# Fitting a minibinder to a 5'-deoxynucleotidase

How does a small protein grip a surface where greasy side chains, exposed backbone and charges of both signs sit close together? Covering a nonpolar patch pays, but burying a polar group without a partner costs. That is the problem this 5'-deoxynucleotidase poses for a 64-residue, three-helix binder.

Target: MDEGILEWLHLKNVARAGWVRAGVESPESVAAHSWGMSLLALHLCPQHLDLAKVLSLCLVHDLPEVRVGDLTPHDDCSTKAQDERKAMEELAPQWLSLFDEYEASSTPEAEFVKQLDKLDMGLQAKVYQQEQGIDLDEFISSAKKRISESKLSSFLE

Starting binder: QLPRTPEEFKEYLRIKSYLLHRLLKDPSPEAKALYRALAEQYMADFRAYKAIGYIDDEDEYSFF

Backbone model:
Amino acid sequence: MDEGILEWLHLKNVARAGWVRAGVESPESVAAHSWGMSLLALHLCPQHLDLAKVLSLCLVHDLPEVRVGDLTPHDDCSTKAQDERKAMEELAPQWLSLFDEYEASSTPEAEFVKQLDKLDMGLQAKVYQQEQGIDLDEFISSAKKRISESKLSSFLE
Amino acid sequence: QLPRTPEEFKEYLRIKSYLLHRLLKDPSPEAKALYRALAEQYMADFRAYKAIGYIDDEDEYSFF
Repeated sequence: MDEGILEWLHLKNVARAGWVRAGVESPESVAAHSWGMSLLALHLCPQHLDLAKVLSLCLVHDLPEVRVGDLTPHDDCSTKAQDERKAMEELAPQWLSLFDEYEASSTPEAEFVKQLDKLDMGLQAKVYQQEQGIDLDEFISSAKKRISESKLSSFLE
Repeated sequence: QLPRTPEEFKEYLRIKSYLLHRLLKDPSPEAKALYRALAEQYMADFRAYKAIGYIDDEDEYSFF
């Protein structure tokens, strides 16, 4: 059994930290979030962008969360970007360039995926608010504010 | 005792986030009740400190 692959797949068990902090019951995993972004990408990717690259970025952008997703009280969040890149380099060096592209927003594909990240979060917040009665309006508004493409932000209306 | 600086407040919230993650894994009714109560307090603290400028919009986004 390839232990590296098993570690990647553990992302299915890592709860999204923002939902935990907001007290959402049965919060989605980071892997579920990445899947949601991928589905949105399949539906919404402009014809001029490389869909294969867009989908790849969706799948791998949060892979480091499998190592840094369970923060302890002593973790130094000021070095989080460095810790995530180090984790990505060790976890999946073959995808490090995709991770770097996403973090830097260095291509139109990466910029689009950054917006899908916010859109997926905003849509999921609407679902939790409706289903569980938790006030998540400020996160929905935050997502809408961070999305520059009006076709995308209109889904949060 | 409330944190005095934005850095102390971020550390205070980080500790609460850790506790919430631990409670989430405990299926007992007592842990579920505490999880919801602590999360409500977390968000109230977060919003209060955001209102006085200890947490900017970028920090809010980075917690997801």

The structures and binding effects here are model predictions, and experiments might show something different. Each design mutates the template, meaning the best binder so far, and is compared with it.

## Helices 1 and 2 around the target's R21

It seems from the model that A39L/Y42F binds far less strongly than the template. In the binder's helix 2, A39 grazes the target's V20 to G23 and Y42 rests against the target's R21. The variant has no reliable placement, perhaps because leucine crowds a tight spot.

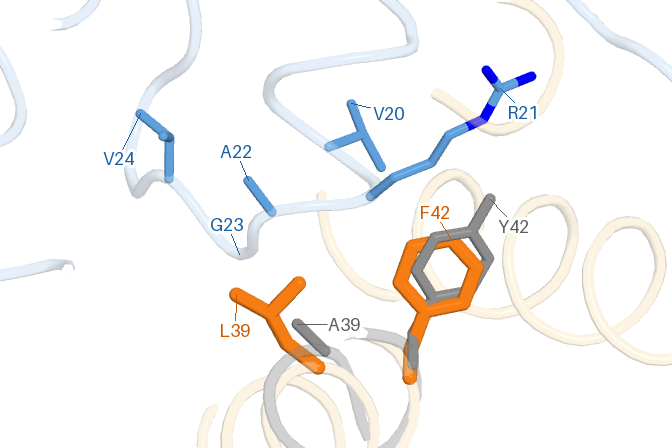
A39L/Y42F laid onto the earlier pose beside the target's V20 to V24, with old side chains gray, new ones orange and target residues blue. Throughout, dashed lines are the polar contacts of just the one model drawn; the text follows the consensus of the predictions, so the two can differ.

The predicted consequence of K25F/Y35W is weakened binding. Binder position 25 makes no lasting contact either way. Y35, in helix 2, hydrogen bonds to the backbone of the target's V20 and V24. Tryptophan covers more surface but keeps only the V20 bond, and the binder's K50 loses its salt bridge to the target's E138. Neither mutation can be blamed alone.

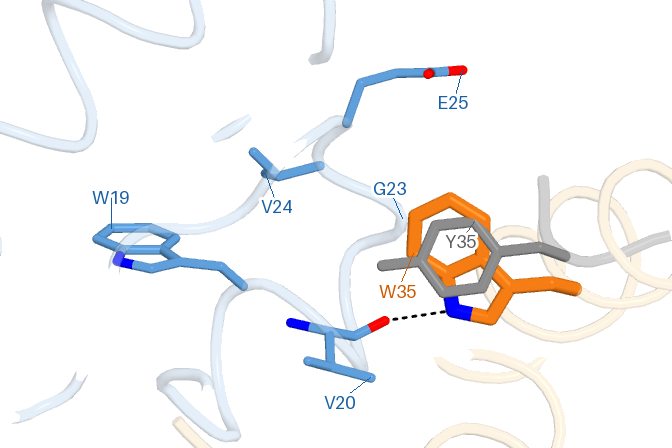
Y35W beside the target's W19, V20 and G23 to E25.

E11R/L20P renders the binder far less potent in the model. In helix 1, E11 only brushes the target's P73, while L20 lies against the target's R21. No dependable pose emerges. Proline lacks the backbone NH that a helix relies on, making it the likelier culprit.

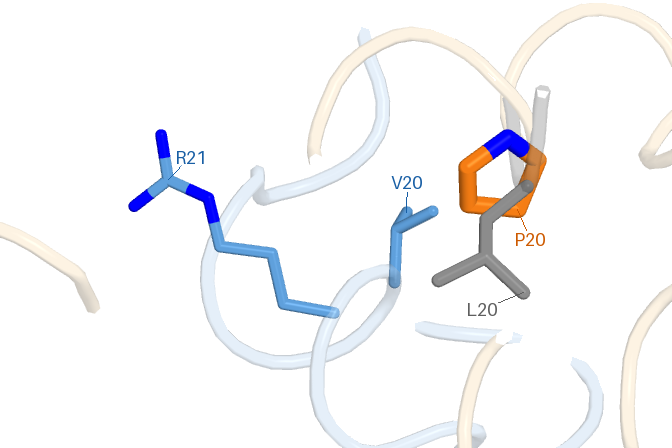
L20P beside the target's V20 and R21.

In silico, the affinity of Y18F/L20E/A39M/E58D falls far below the template's, with no trustworthy pose. The binder's Y18 had leaned on the target's P73, and E58 had skimmed its R146. Putting a charge at binder position 20, or bulk at 39, could upset the fit around the target's R21.

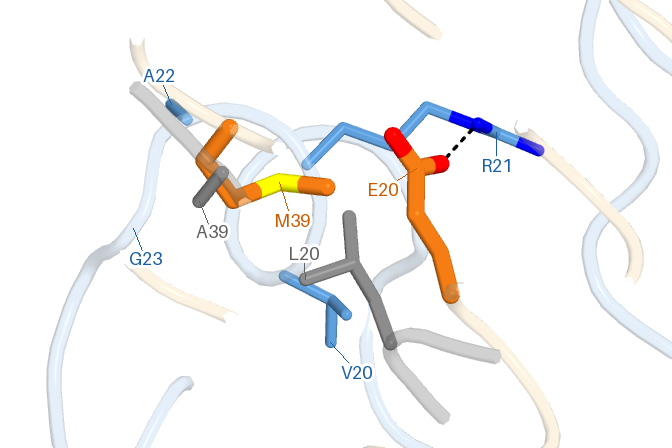
A39M and L20E beside the target's V20 to G23.

Y42F/S62N seems, by prediction, to bind more strongly, and becomes the template. The binder's F42 rests on the target's R21 just as tyrosine did, so the hydroxyl looks dispensable. In helix 3, S62 had only grazed the target's K80, whereas N62 hydrogen bonds to R21 through its own backbone, suggesting a shift in how this end sits. With F42 tolerated here, suspicion for the first design falls on A39L.

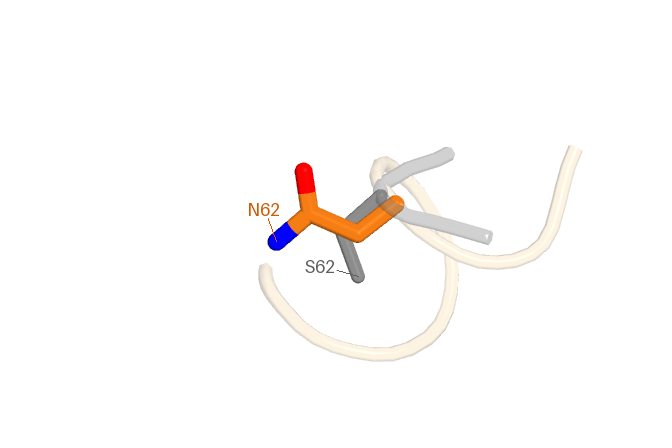
S62N, with no target residue near enough to be drawn.

## Helix 2 and its neighbors

Greatly weakened binding is the computed consequence of Y35W/R36E/A39H/E60D. In the template, R36 hydrogen bonds to the target's G23 backbone, A39 sits on its A22, and E60 pairs with its K145. The variant finds no settled pose. A reversed charge at binder position 36 and a ring at 39 are both plausible causes.

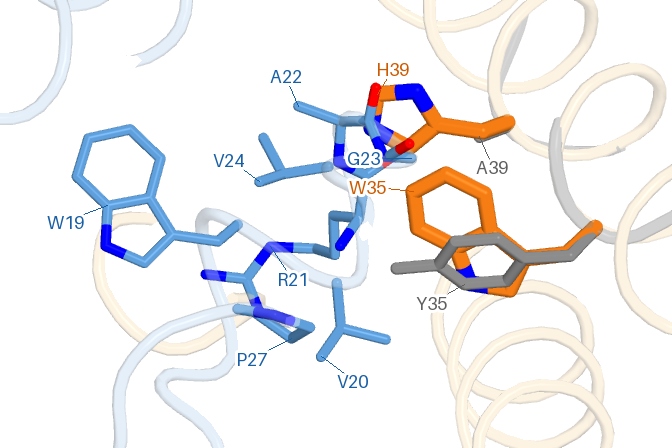
Y35W and A39H laid onto the earlier pose, beside the target's W19 to V24 and P27.

The model has E11N/Y35V rendering the binder much less potent. The binder's N11 adds only a faint touch on the target's C77. V35 gives up tyrosine's backbone hydrogen bonds and nearly all its packing, just reaching the target's G23. Valine is probably too short, and it has no hydrogen to donate from its side chain.

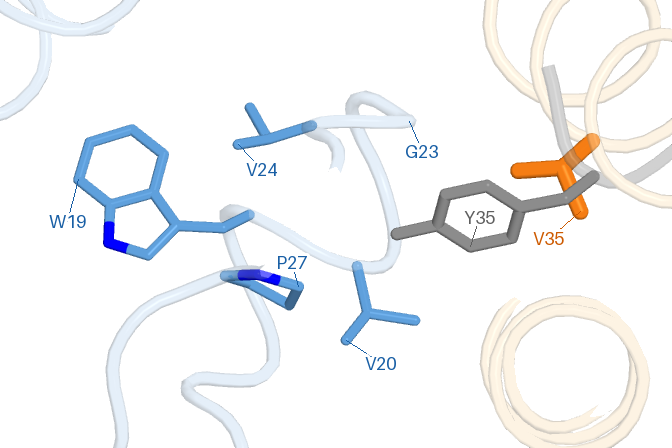
Y35V beside the target's W19, V20, G23, V24 and P27.

In silico, affinity declines with E11L/H21L/M43R/Y54F. Binder positions 11 and 54 hardly engage the target. L21 leaves histidine's place on the target's A17 and V20 for its L71. R43 keeps methionine's contact with the target's A22, and adds a hydrogen bond to the D135 backbone and a salt bridge to E138. However, the binder's D57 loses its links to the target's K145 and R146, which may outweigh those gains.

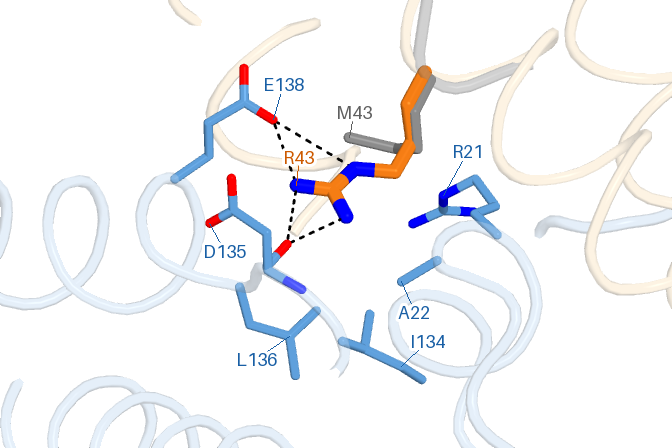
M43R beside the target's R21, A22, I134 to L136 and E138.

## Helix 3 and the basic patch

Y61D/F64L appears to bind far more strongly in the model, and takes over as the template. The binder's Y61 had lain against the target's K118 and R146, and aspartate forms salt bridges with both, a natural match for this positive patch. At the binder's tip, L64 keeps phenylalanine's contacts with the target's E138 and F139 but releases M121 and S142. Charge pairing is the likelier source of the gain, though the mutations are not tested apart.

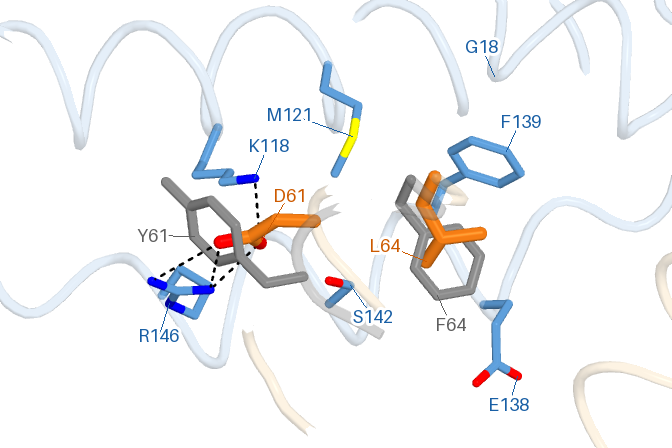
Y61D and F64L among the target's G18, K118, M121, E138, F139, S142 and R146.

For E60P/D61E, the expected consequence is sharply weakened binding. The binder's E60 had engaged the target's S142 and K145, and D61 its K118 and R146. Neither replacement holds a steady contact. Proline may distort helix 3, so this does not show that glutamate alone would fail at 61.

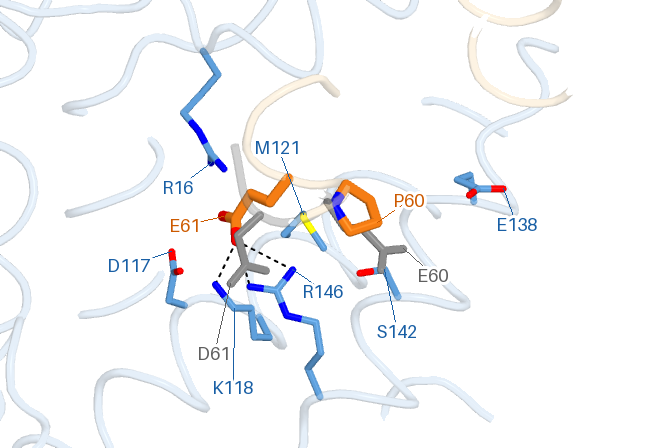
E60P and D61E near the target's R16, D117, K118, M121, E138, S142 and R146.

## Both sides of the target's V20 and R21

H21I/Y35N is predicted to render the binder less potent. The binder's H21 had nestled against the target's A17, V20 and D70, hydrogen bonding to D70, and isoleucine only skims them. N35 has no lasting contact, which suggests that polarity cannot substitute for tyrosine's reach.

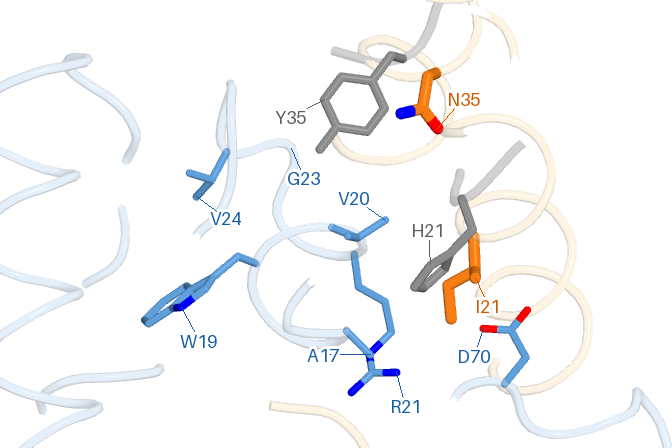
H21I and Y35N beside the target's A17, W19 to R21, G23, V24 and D70.

Computed affinity also drops with S17P/F42L. Both new side chains still touch the target's R21, but serine's hydrogen bond to it is gone. The binder's Y18 also slips off the target's T72 and P73, as might happen if proline bends helix 1.

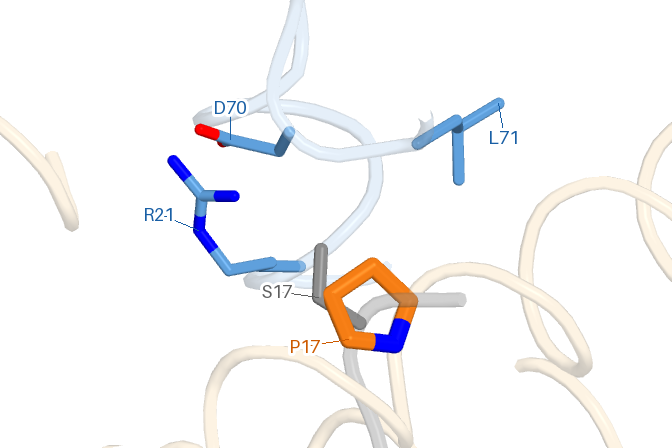
S17P beside the target's R21, D70 and L71.

S17D/K50E seems to bind far less strongly in the model. The binder's D17 trades serine's hydrogen bond for a salt bridge with the target's R21. In helix 2, K50 had paired with the target's E138, and E50 now puts acid beside acid. That repulsion probably contributes, although D17 may also sit uncomfortably near the target's D70.

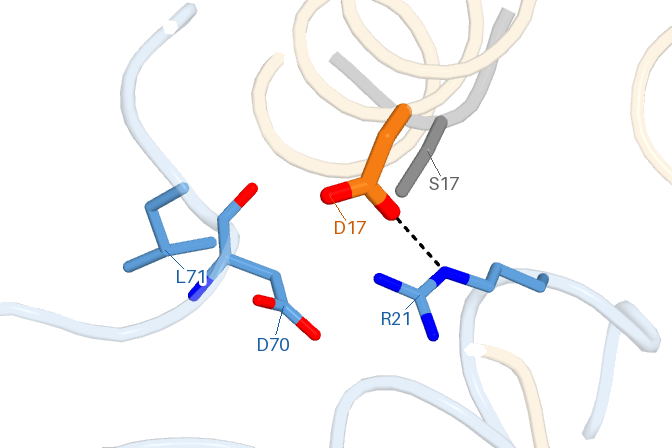
S17D beside the target's R21, D70 and L71.

## Aromatic side chains across the interface

The modelled consequence of R14K/Y18V/Y35F/F63Y is weakened binding. The binder's K14 settles on the target's H74, which arginine only brushed, and Y63 keeps phenylalanine's backbone hydrogen bond to the target's R21. V18 loses most of tyrosine's hold on the target's L71 to P73. F35 still covers the target's V20 and G23 but cannot hydrogen bond to the backbone there. Either loss could explain the decline.

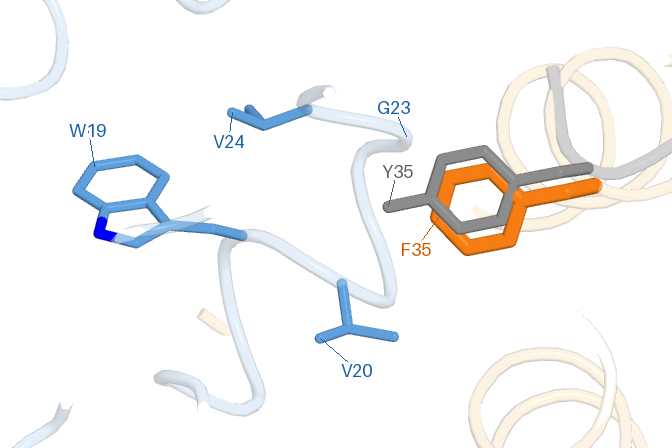
Y35F beside the target's W19, V20, G23 and V24.

Y18V/F46Y/E60V/F63W renders the binder far less potent, by prediction. Y46 rests on the target's E138 as phenylalanine did, but the other positions give ground. V18 again leaves the target's L71 to P73, V60 forfeits the polar bonds to its S142 and K145, and W63 loses the backbone bond to its R21.

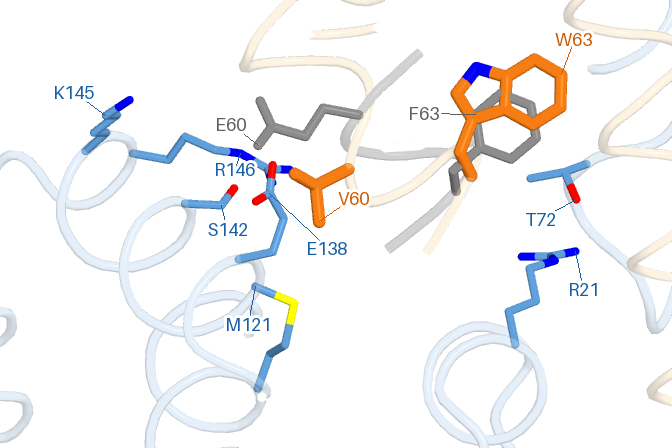
E60V and F63W near the target's R21, T72, M121, E138, S142, K145 and R146.

## The central face and its charged edge

In silico, H21K/A39D/F42G/F46R has much lower affinity, and no credible pose. These binder positions had covered the target's A17, V20, R21, A22 and E138. Burying new charges there is probably costly, and glycine both removes a ring and tends to loosen a helix.

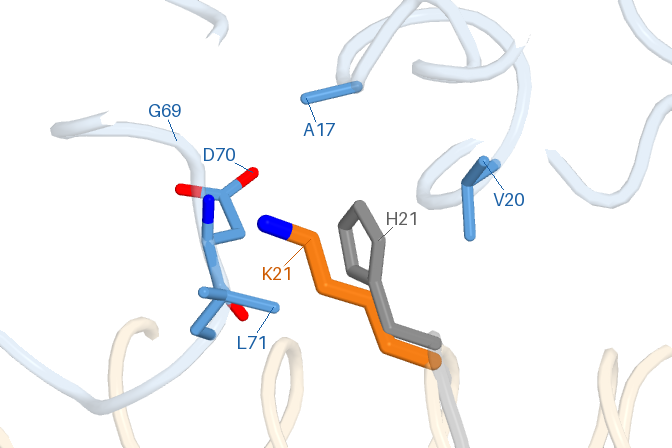
H21K laid onto the earlier pose, beside the target's A17, V20 and G69 to L71.

H21M/L24F/Y35W/A39S seems to bind more strongly in the model, and becomes the template. M21 gives up histidine's bond to the target's D70 but lies across its A17, V20 and R21. F24 adds the target's A15 to leucine's contacts with V20 and P27. W35 again keeps only the V20 backbone bond while spreading onto the target's V24 and E25. S39 stays small, touching the target's A22 more lightly than alanine did. Broader packing around the target's V20 may explain the gain, but W35 also appears in weaker designs, so the credit belongs to the combination.

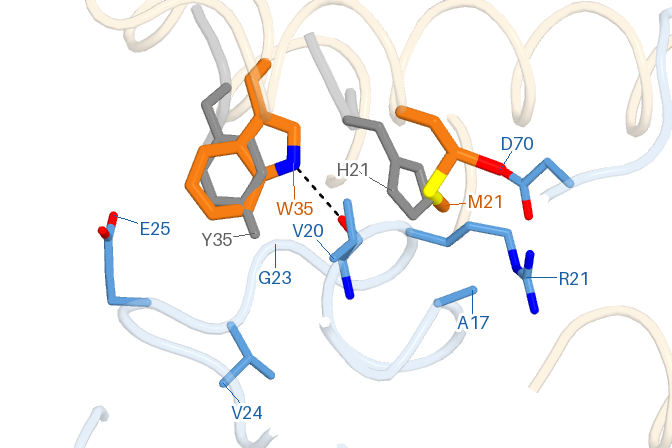
H21M and Y35W beside the target's A17, V20, R21, G23 to E25 and D70.

The predicted consequence of K16R/E60D is preserved binding, and the template stays. Binder position 16 has no steady contact with either side chain. D60 keeps the hydrogen bond to the target's S142 but loses the salt bridge to K145, so that bridge may be dispensable here.

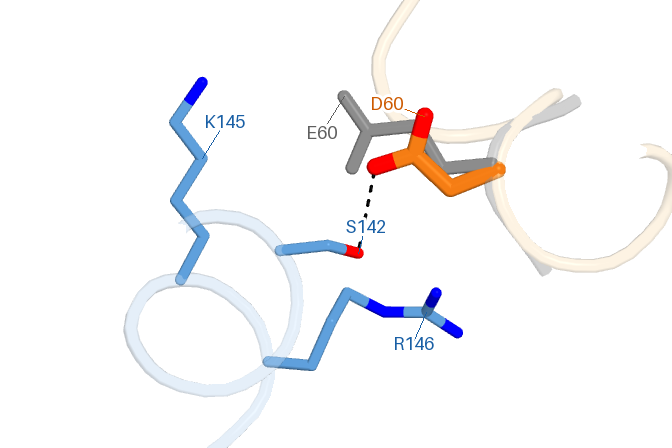
E60D beside the target's S142, K145 and R146.

## What the target wants

The best design carries H21M/L24F/Y35W/A39S/Y42F/Y61D/S62N/F64L. Its modelled interface is confident, and it is predicted to bind far better than the starting binder.

Final binder: QLPRTPEEFKEYLRIKSYLLMRLFKDPSPEAKALWRALSEQFMADFRAYKAIGYIDDEDEDNFL

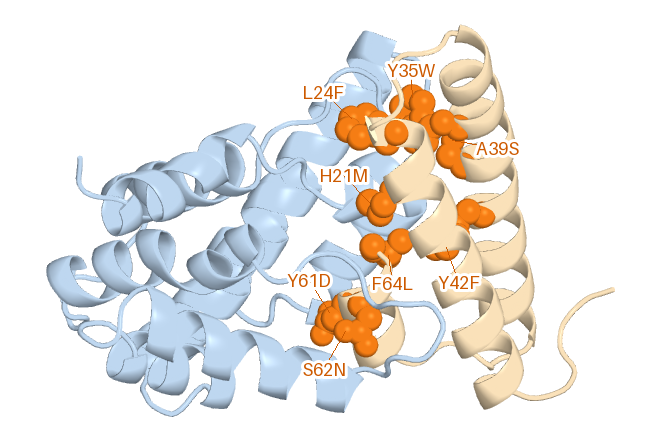
The final complex, with the target pale blue, the binder pale orange and side chains changed from the start as orange spheres.

The predictions favor broad nonpolar cover around the target's V20, supplied by the binder's M21, F24 and W35. Position 35 does best with a large ring that can donate a hydrogen bond to the target's backbone, while 39 should stay small. Around the target's R21, they favor L20, F42, the hydroxyl of S17 and backbone hydrogen bonds from N62 and F63. The binder's Y18 is worth keeping against the target's P73.

At the edge, the predictions favor matched charges. The binder's R47 and K50 face the target's E138, while D57, an acid at 60 and especially D61 serve the region around its K118, S142, K145 and R146.

They disfavor helical prolines, shorter side chains at binder positions 18 and 35, bulk at 39, new charges in the packed center and an acid at 50. Since every design changes several residues, these preferences are inferred from combinations.